A nanobody against a Thermoplasma winged helix-turn-helix protein

Our target is the MLPTv-like winged helix-turn-helix domain-containing protein from Thermoplasma, or possibly one domain of it: MIKGKLENNYDMTDDEVKLLMFIKNHGGKVPLYRIKNESGVKDPEAVLKNLFDYGFAADDKERLGEKIILTNEGEFVGQAIRTREEKERIEKLKKEKKEKIKNRSSAQTQ

Here is the starting nanobody, with residues numbered sequentially rather than by an antibody scheme: QVQLVESGGGLVQVGGSLRLSCVVSGSVSRYSRIGWYRQAPGKRREMVADIGFFGYTDYAGSVKGRFTISRDNAKKTSYLQMNNVKPEDTGVYYCRLRSFGGYWGQGTQVTVSS

Here is the predicted structure of the unmutated complex.
């Protein structure tokens, strides 16, 4: 089984999730210099080392040290987190729509 | 300290089989992928096969269907089963732990003879 569970972001910190999702949003394969310069993570090398230790990231197997990839495990946990976030976004929009309808109905009755 | 020790290299006839082993020791994450690479004379070191802790494998096109990578997580050991070997398979075979920064073994020579 993969390390951790979805409820706790597979035991990742917020910065680890942020970096993982940065790589996923770039097609699962991204140059190391872009991680360092563009990911927005405070200590990208330390966070990246942790993703490697979890088995979620690795270097490119053919061009060692040039690009960072998500492993199959990293793609799986990244997709699970993305799906949960999209579900949460949809529920928030449904709640906002219900509140809008309620407020219109109250104004019409008064 | 992390060490990788390859074994099982040697002389093998074309069409024959050989099994390589890589033992990983030291304080390192068990979740790291283990890869096998090879280097023929005058060529760059190339990936041959690689396997994750949970069993996901990847192979170079030139060895797919002939080579099989496996790992025994309890023994911290990876195996590369080389079947139907060809002269092109001659080279030094290296085990690599794909942790951050990476760790390499010293390599084991495989020579395919007719």
């Amino acid at each position: 089984m993969i390390k951790g569970k979805l409820e706790n972001n597979y035991d990742m910190t917020d910065d680890e999730v942020k970096l993982l999702m940065f790589i996923k949003n770039h097609g699962g394969k991204v140059p190391l210099y872009r991680i360092k310069n563009e990911s927005g993570v405070k200590d990208p090398e330390a966070v990246l080392k942790n993703l490697f230790d979890y088995g979620f990231a690795a270097d490119d197997k053919e061009r060692l040290g040039e690009k960072i990839i998500l492993t199959n495990e990293g793609e799986f946990v990244g997709q699970a987190i993305r799906t949960r976030e999209e579900k949460e976004r949809i529920e928030k929009l449904k709640k906002e729509k219900k509140e809008k309808i309620k407020n219109r109905s109250s104004a019409q009755t008064q | 300290q992390v060490q990788l020790v390859e074994s099982g290299g040697g002389l093998v006839q074309v069409g024959g089989s050989l099994r390589l082993s890589c033992v990983v020791s030291g304080s390192v994450s068990r979740y790291s992928r283990i890869g096998w690479y090879r280097q023929a004379p005058g060529k760059r070191r190339e990936m041959v096969a690689d396997i994750g802790f949970f069993g996901y494998t990847d192979y170079a096109g030139s060895v797919k269907g002939r080579f099989t990578i496996s790992r025994d997580n309890a023994k911290k050991t990876s195996y590369l089963q080389m079947n139907n070997v060809k002269p092109e398979d001659t080279g030094v075979y290296y085990c690599r732990l794909r942790s951050f920064g990476g760790y390499w073994g010293q390599g084991t020579q495989v020579t395919v003879s007719s």

All the structures and binding effects we discuss are computed, and only experiments could confirm them.

We begin with R98->K, in the nanobody's CDR3. The arginine forms a salt bridge with target D59, hydrogen-bonds to its backbone and rests against target K61. Predicted affinity falls, and the mutant cannot be placed reliably on the target. Lysine keeps the charge, so the likely loss is arginine's broad, hydrogen-bonding guanidinium group. We keep R98.

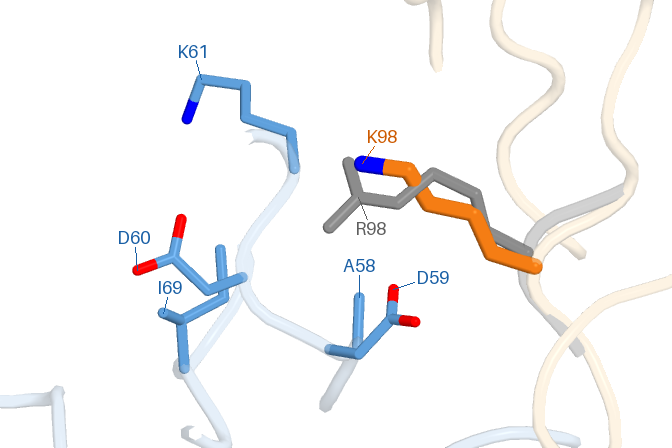
R98->K on the earlier pose near target D59 and K61, with the old side chain gray, the new one orange and target residues blue. Only one of the repeated predictions is pictured each time, with dashes for its possible hydrogen bonds; some don't hold up in repeat predictions, and the text doesn't count them.

Next is S32->R in CDR1, where the serine only grazes target F52. Predicted binding is essentially unchanged. The arginine pairs with target D53 and lies against target Y54, but the nanobody docks differently, and these contacts bring no net gain. The starting design remains the running best.

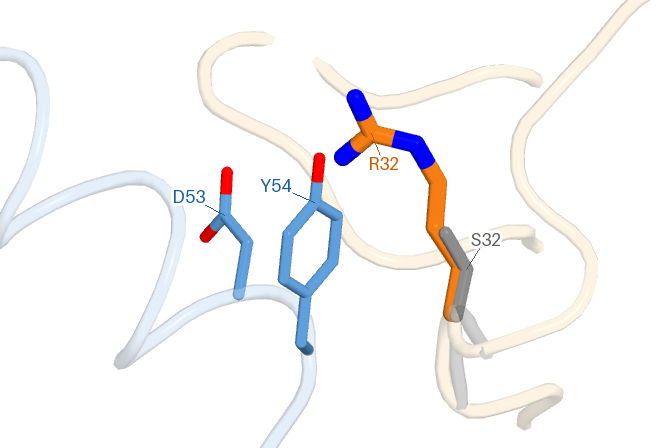
S32->R beside target D53 and Y54, with the old binder laid onto the new pose.

With R98->Q we return to the arginine that grips target D59. This substitution is predicted to destabilize the complex, and the docking becomes uncertain. Neither a charged amine nor a neutral amide replaces the arginine, which suggests that its reach and geometry matter. R98 stays.

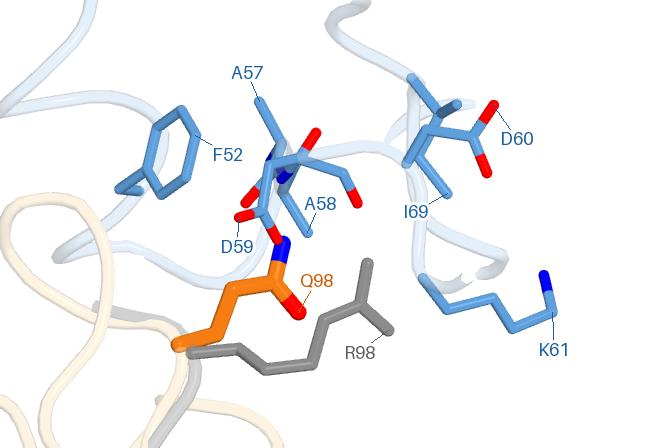
R98->Q on the earlier pose, near target A58, D59 and K61.

Now take F100->Y in CDR3, whose ring sits against L48, K49 and F52 on a target helix. Predicted affinity rises, and this mutant becomes the running best. Tyrosine touches the same residues. Its hydroxyl may suit the polar edge of the patch, but the contacts themselves do not explain the gain.

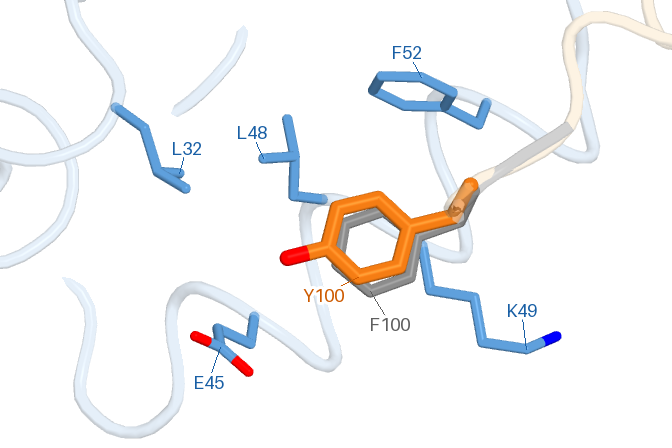
F100->Y against target L48, K49 and F52.

Y100->L puts an aliphatic side chain in place of the ring on that same patch. Predicted affinity is far lower, with no dependable binding geometry. Leucine covers less surface, and the interface as it stands may be unable to spare that packing. We keep the tyrosine.

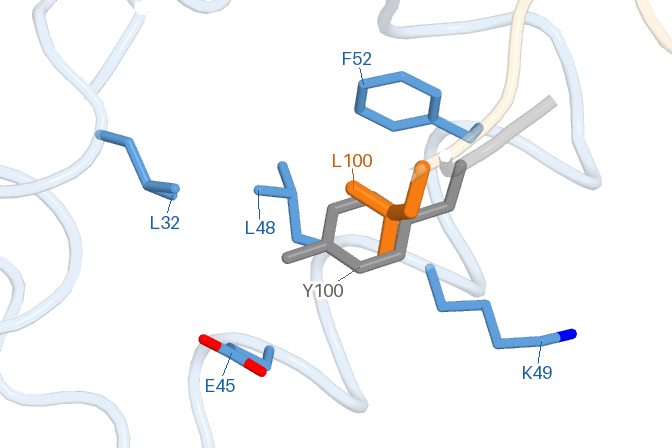
Y100->L on the earlier pose, facing target L48, K49 and F52.

We move to CDR2 for F53->R, where the phenylalanine makes only slight contact with target E73. The substitution is predicted to stabilize the complex, and we carry it forward. R53 hydrogen-bonds to the backbone of target Y54, packs against target F56, and bonds to target E73 through its own backbone. Next door, nanobody F54 leaves target I2, picks up target Y10 and F56, and also makes a backbone hydrogen bond to E73, while nanobody Y31 loses target K3. The gain probably reflects a better seating of the whole loop.

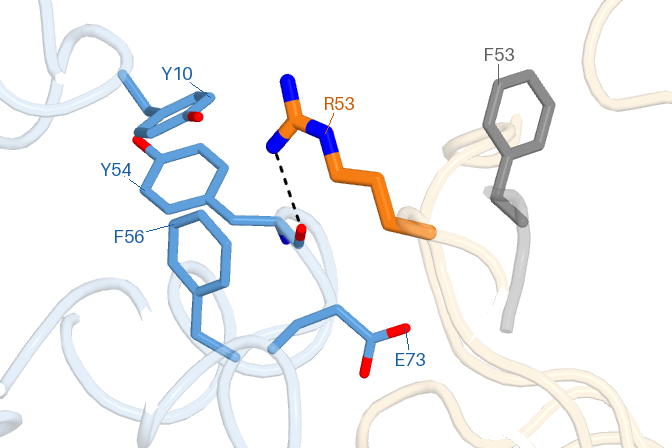
F53->R among target Y10, Y54, F56 and E73.

In CDR1, R33->N replaces an arginine that leans on target T71 and forms a salt bridge with target E73. Predicted binding is improved, giving us a new running best. Asparagine keeps the T71 contact and gives up the salt bridge. Meanwhile, the backbones of nanobody G55 and Y56 gain hydrogen bonds to E73, and nanobody D58 gains one to target N72. The shorter side chain plausibly frees E73 to engage CDR2.

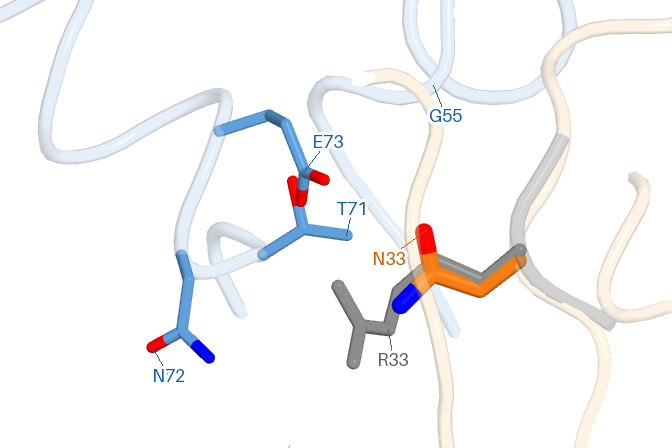
R33->N beside target T71, N72 and E73.

D58->T changes a CDR2 aspartate that pairs with target K61 and hydrogen-bonds to target N72. Predicted affinity holds about level. Threonine loses the salt bridge but keeps the hydrogen bond, so the charge pair seems to contribute little. The running best retains D58.

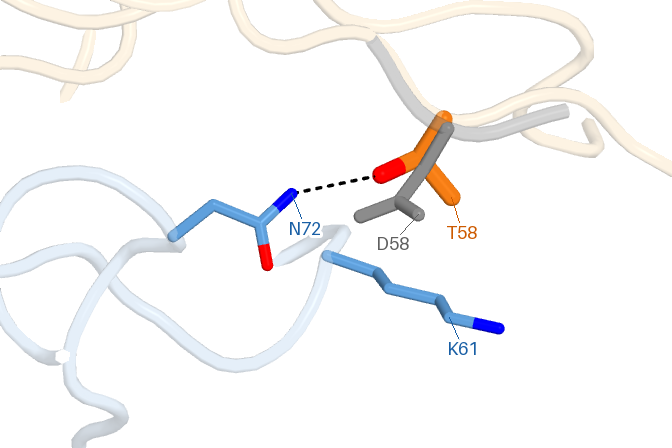
D58->T near target K61 and N72.

D58->N keeps the shape of that aspartate, still facing target K61 and N72, and removes its charge. Predicted binding is again about unchanged, and D58 stays. Asparagine also preserves the bond to N72, so a small polar side chain appears sufficient here.

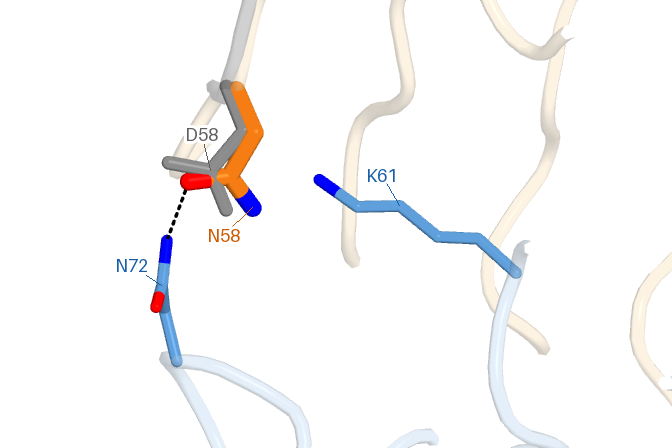
D58->N near target K61 and N72.

At the start of CDR2 comes D50->Y, where the aspartate just brushes target K61. This is predicted to diminish binding sharply, so we keep D50. No convincing docked arrangement emerges. The ring may crowd the interface, or the lost charge may matter, and this mutant cannot separate the two.

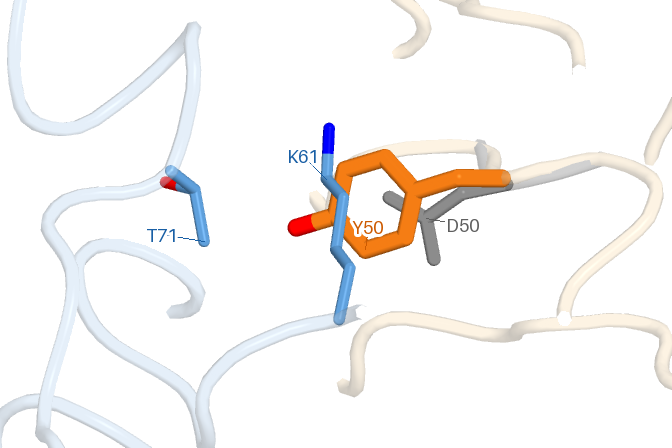
D50->Y on the earlier pose, near target K61 and T71.

G52->S adds a small side chain to a CDR2 glycine that only skims target E73. Predicted affinity falls steeply, and the nanobody's placement is uncertain. Perhaps there is no room for a side chain, or the loop needs backbone angles that favor glycine. G52 stays.

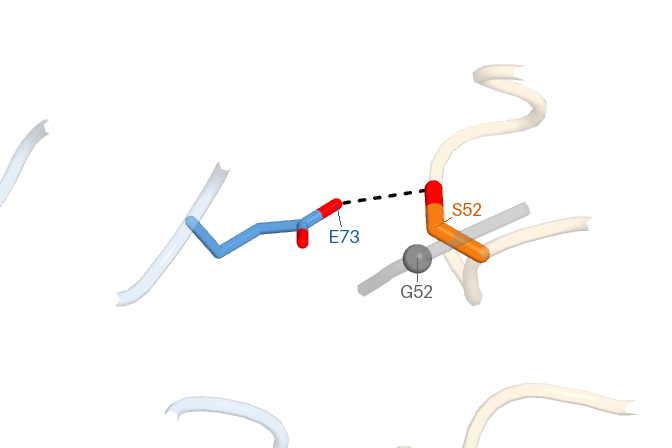
G52->S beside target E73.

R53->E reverses the charge of the CDR2 residue that hydrogen-bonds to the backbone of target Y54 and, through its main chain, to target E73. The mutant is predicted to destabilize the complex severely, and it finds no reliable position. Glutamate cannot donate arginine's side-chain hydrogen bond, and it probably repels E73. We keep R53.

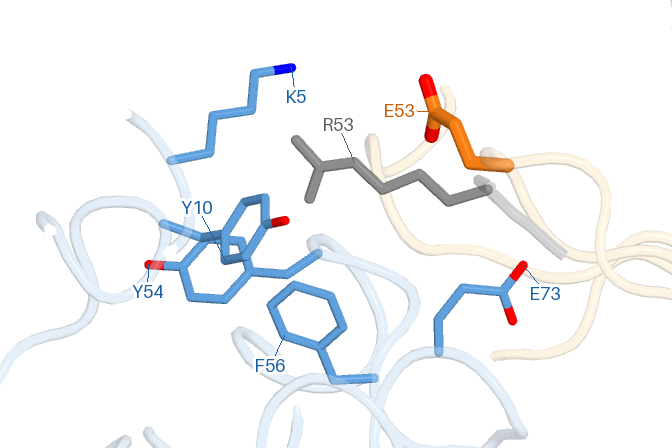
R53->E on the earlier pose, near target Y54, F56 and E73.

G52->K places a long, positive side chain at the glycine bordering target E73. Predicted affinity is much lower, again without a trustworthy model of the complex, and glycine remains. A complementary charge does not compensate for what is probably a problem of space or loop shape.

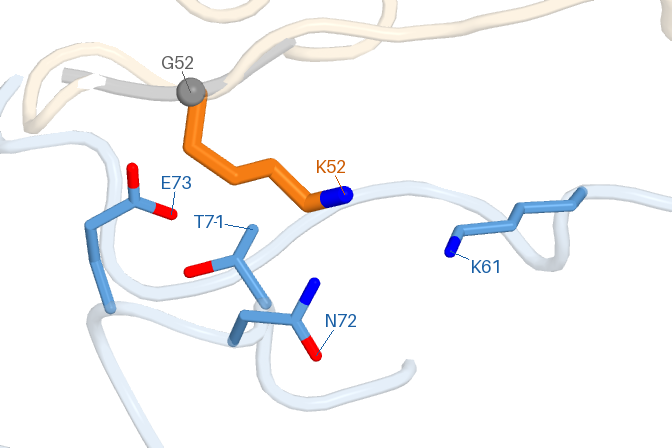
G52->K on the earlier pose, near target T71, N72 and E73.

We revisit Y100->L, now in a nanobody carrying R53 and N33, with the tyrosine still against target L48, K49 and F52. This time predicted binding is roughly unchanged. Leucine keeps K49 and F52 but loses L48. The added CDR2 hydrogen bonds may make the complex less reliant on this ring, so a substitution's effect can depend on its background. The running best keeps Y100.

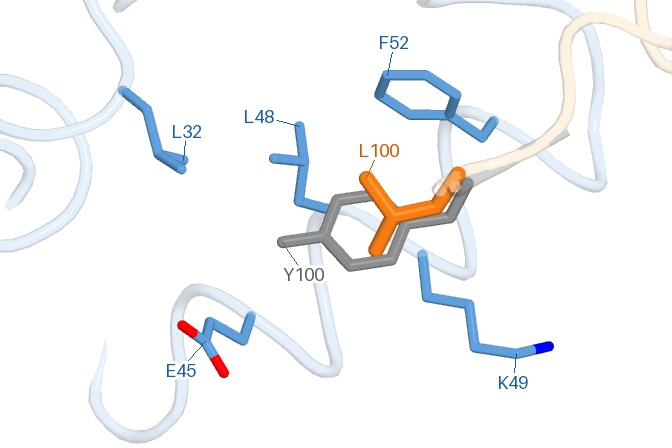
Y100->L against target L48, K49 and F52.

Consider F54->K in CDR2. The phenylalanine nestles among target Y10, F56, E73, F76 and V77, with its backbone bonded to E73. Predicted binding is greatly reduced, and no clear docking survives. A flexible, charged lysine is likely a poor substitute for a ring in this largely hydrophobic pocket. F54 stays.

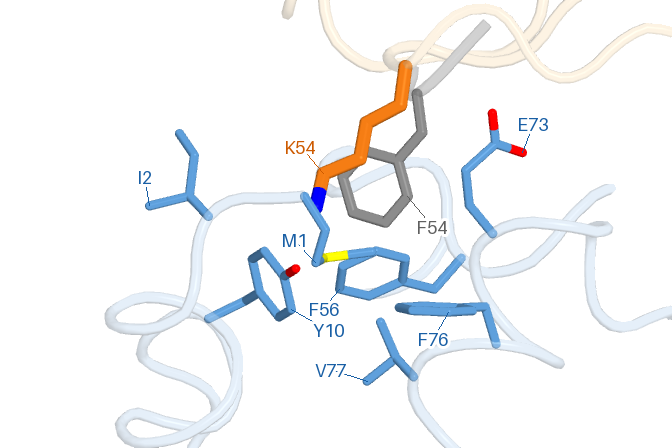
F54->K on the earlier pose, among target Y10, F56, E73, F76 and V77.

S32->L alters the CDR1 serine, which by now hydrogen-bonds to the backbone of target F52. Predicted affinity falls a long way, so we keep the serine. Leucine makes no lasting contact with the target. Nanobody D50 gains a salt bridge to target K61 and R53 packs against target F56, but N33 loses target T71 and D58 loses target N72. Arginine was tolerated here earlier, in a different pose, so the likely trouble is added bulk with no polar contact to replace serine's.

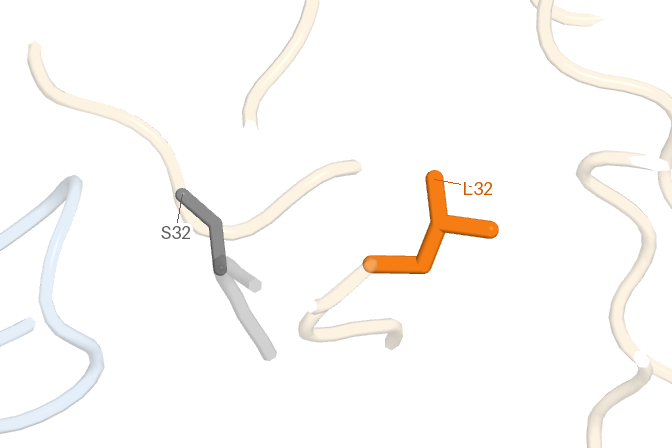
S32->L, with the old binder laid onto the new pose and no target residue close enough to draw.

G52->R brings a guanidinium group to the glycine at the edge of target E73. It is predicted to diminish binding drastically, leaving the docking unresolved, and we keep G52. Serine, lysine and arginine all fare badly, which suggests that the cost comes from having a side chain at all.

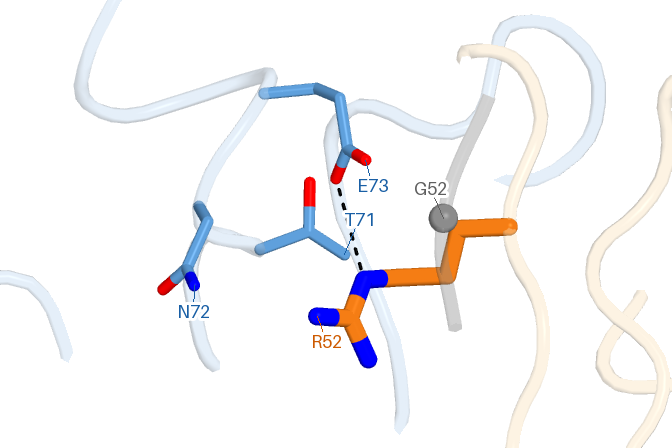
G52->R near target T71, N72 and E73.

The best design overall therefore carries N33, R53 and Y100, from R33->N/F53->R/F100->Y. Its interface is modelled with confidence, and its predicted affinity is far higher than the starting nanobody's.

Here is its sequence: QVQLVESGGGLVQVGGSLRLSCVVSGSVSRYSNIGWYRQAPGKRREMVADIGRFGYTDYAGSVKGRFTISRDNAKKTSYLQMNNVKPEDTGVYYCRLRSYGGYWGQGTQVTVSS

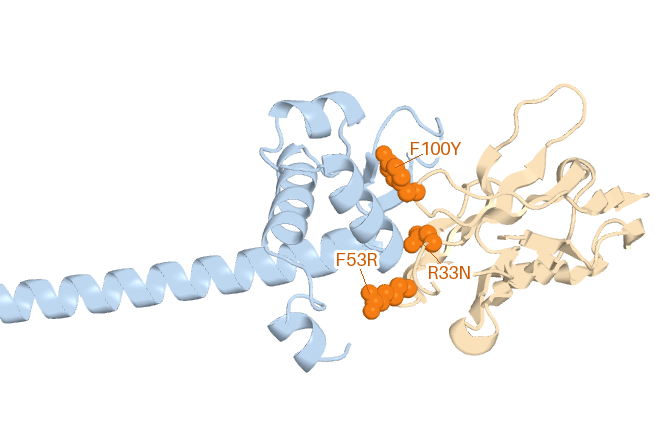
The final complex, with the target pale blue, the nanobody pale orange and the side chains that differ from the start as orange spheres.

So what does this target want? The predictions favor a CDR2 loop whose backbone, from R53 to Y56, hydrogen-bonds to target E73. They favor glycine at nanobody position 52, arginine at 53 reaching the backbone of target Y54, and an aromatic ring at 54 in the pocket formed by target Y10, F56, F76 and V77. In CDR1, they favor asparagine over arginine at 33, and a serine at 32 that bonds to the backbone of target F52.

In CDR3, the predictions favor arginine at 98 beside target D59, and tyrosine at 100 on target L48, K49 and F52, although leucine serves about as well once R53 and N33 are present. Nanobody position 58 accepts aspartate, asparagine or threonine, each bonding to target N72. Nanobody R96 pairs with target D59 and joins W104 against target L64, but neither is tested by substitution.

What the predictions disfavor in the nanobody is a side chain at 52, a negative charge at 53, lysine at 54, tyrosine at 50, leucine at 32, and lysine or glutamine at 98. On this surface, they reward a closely fitted loop more consistently than an extra salt bridge.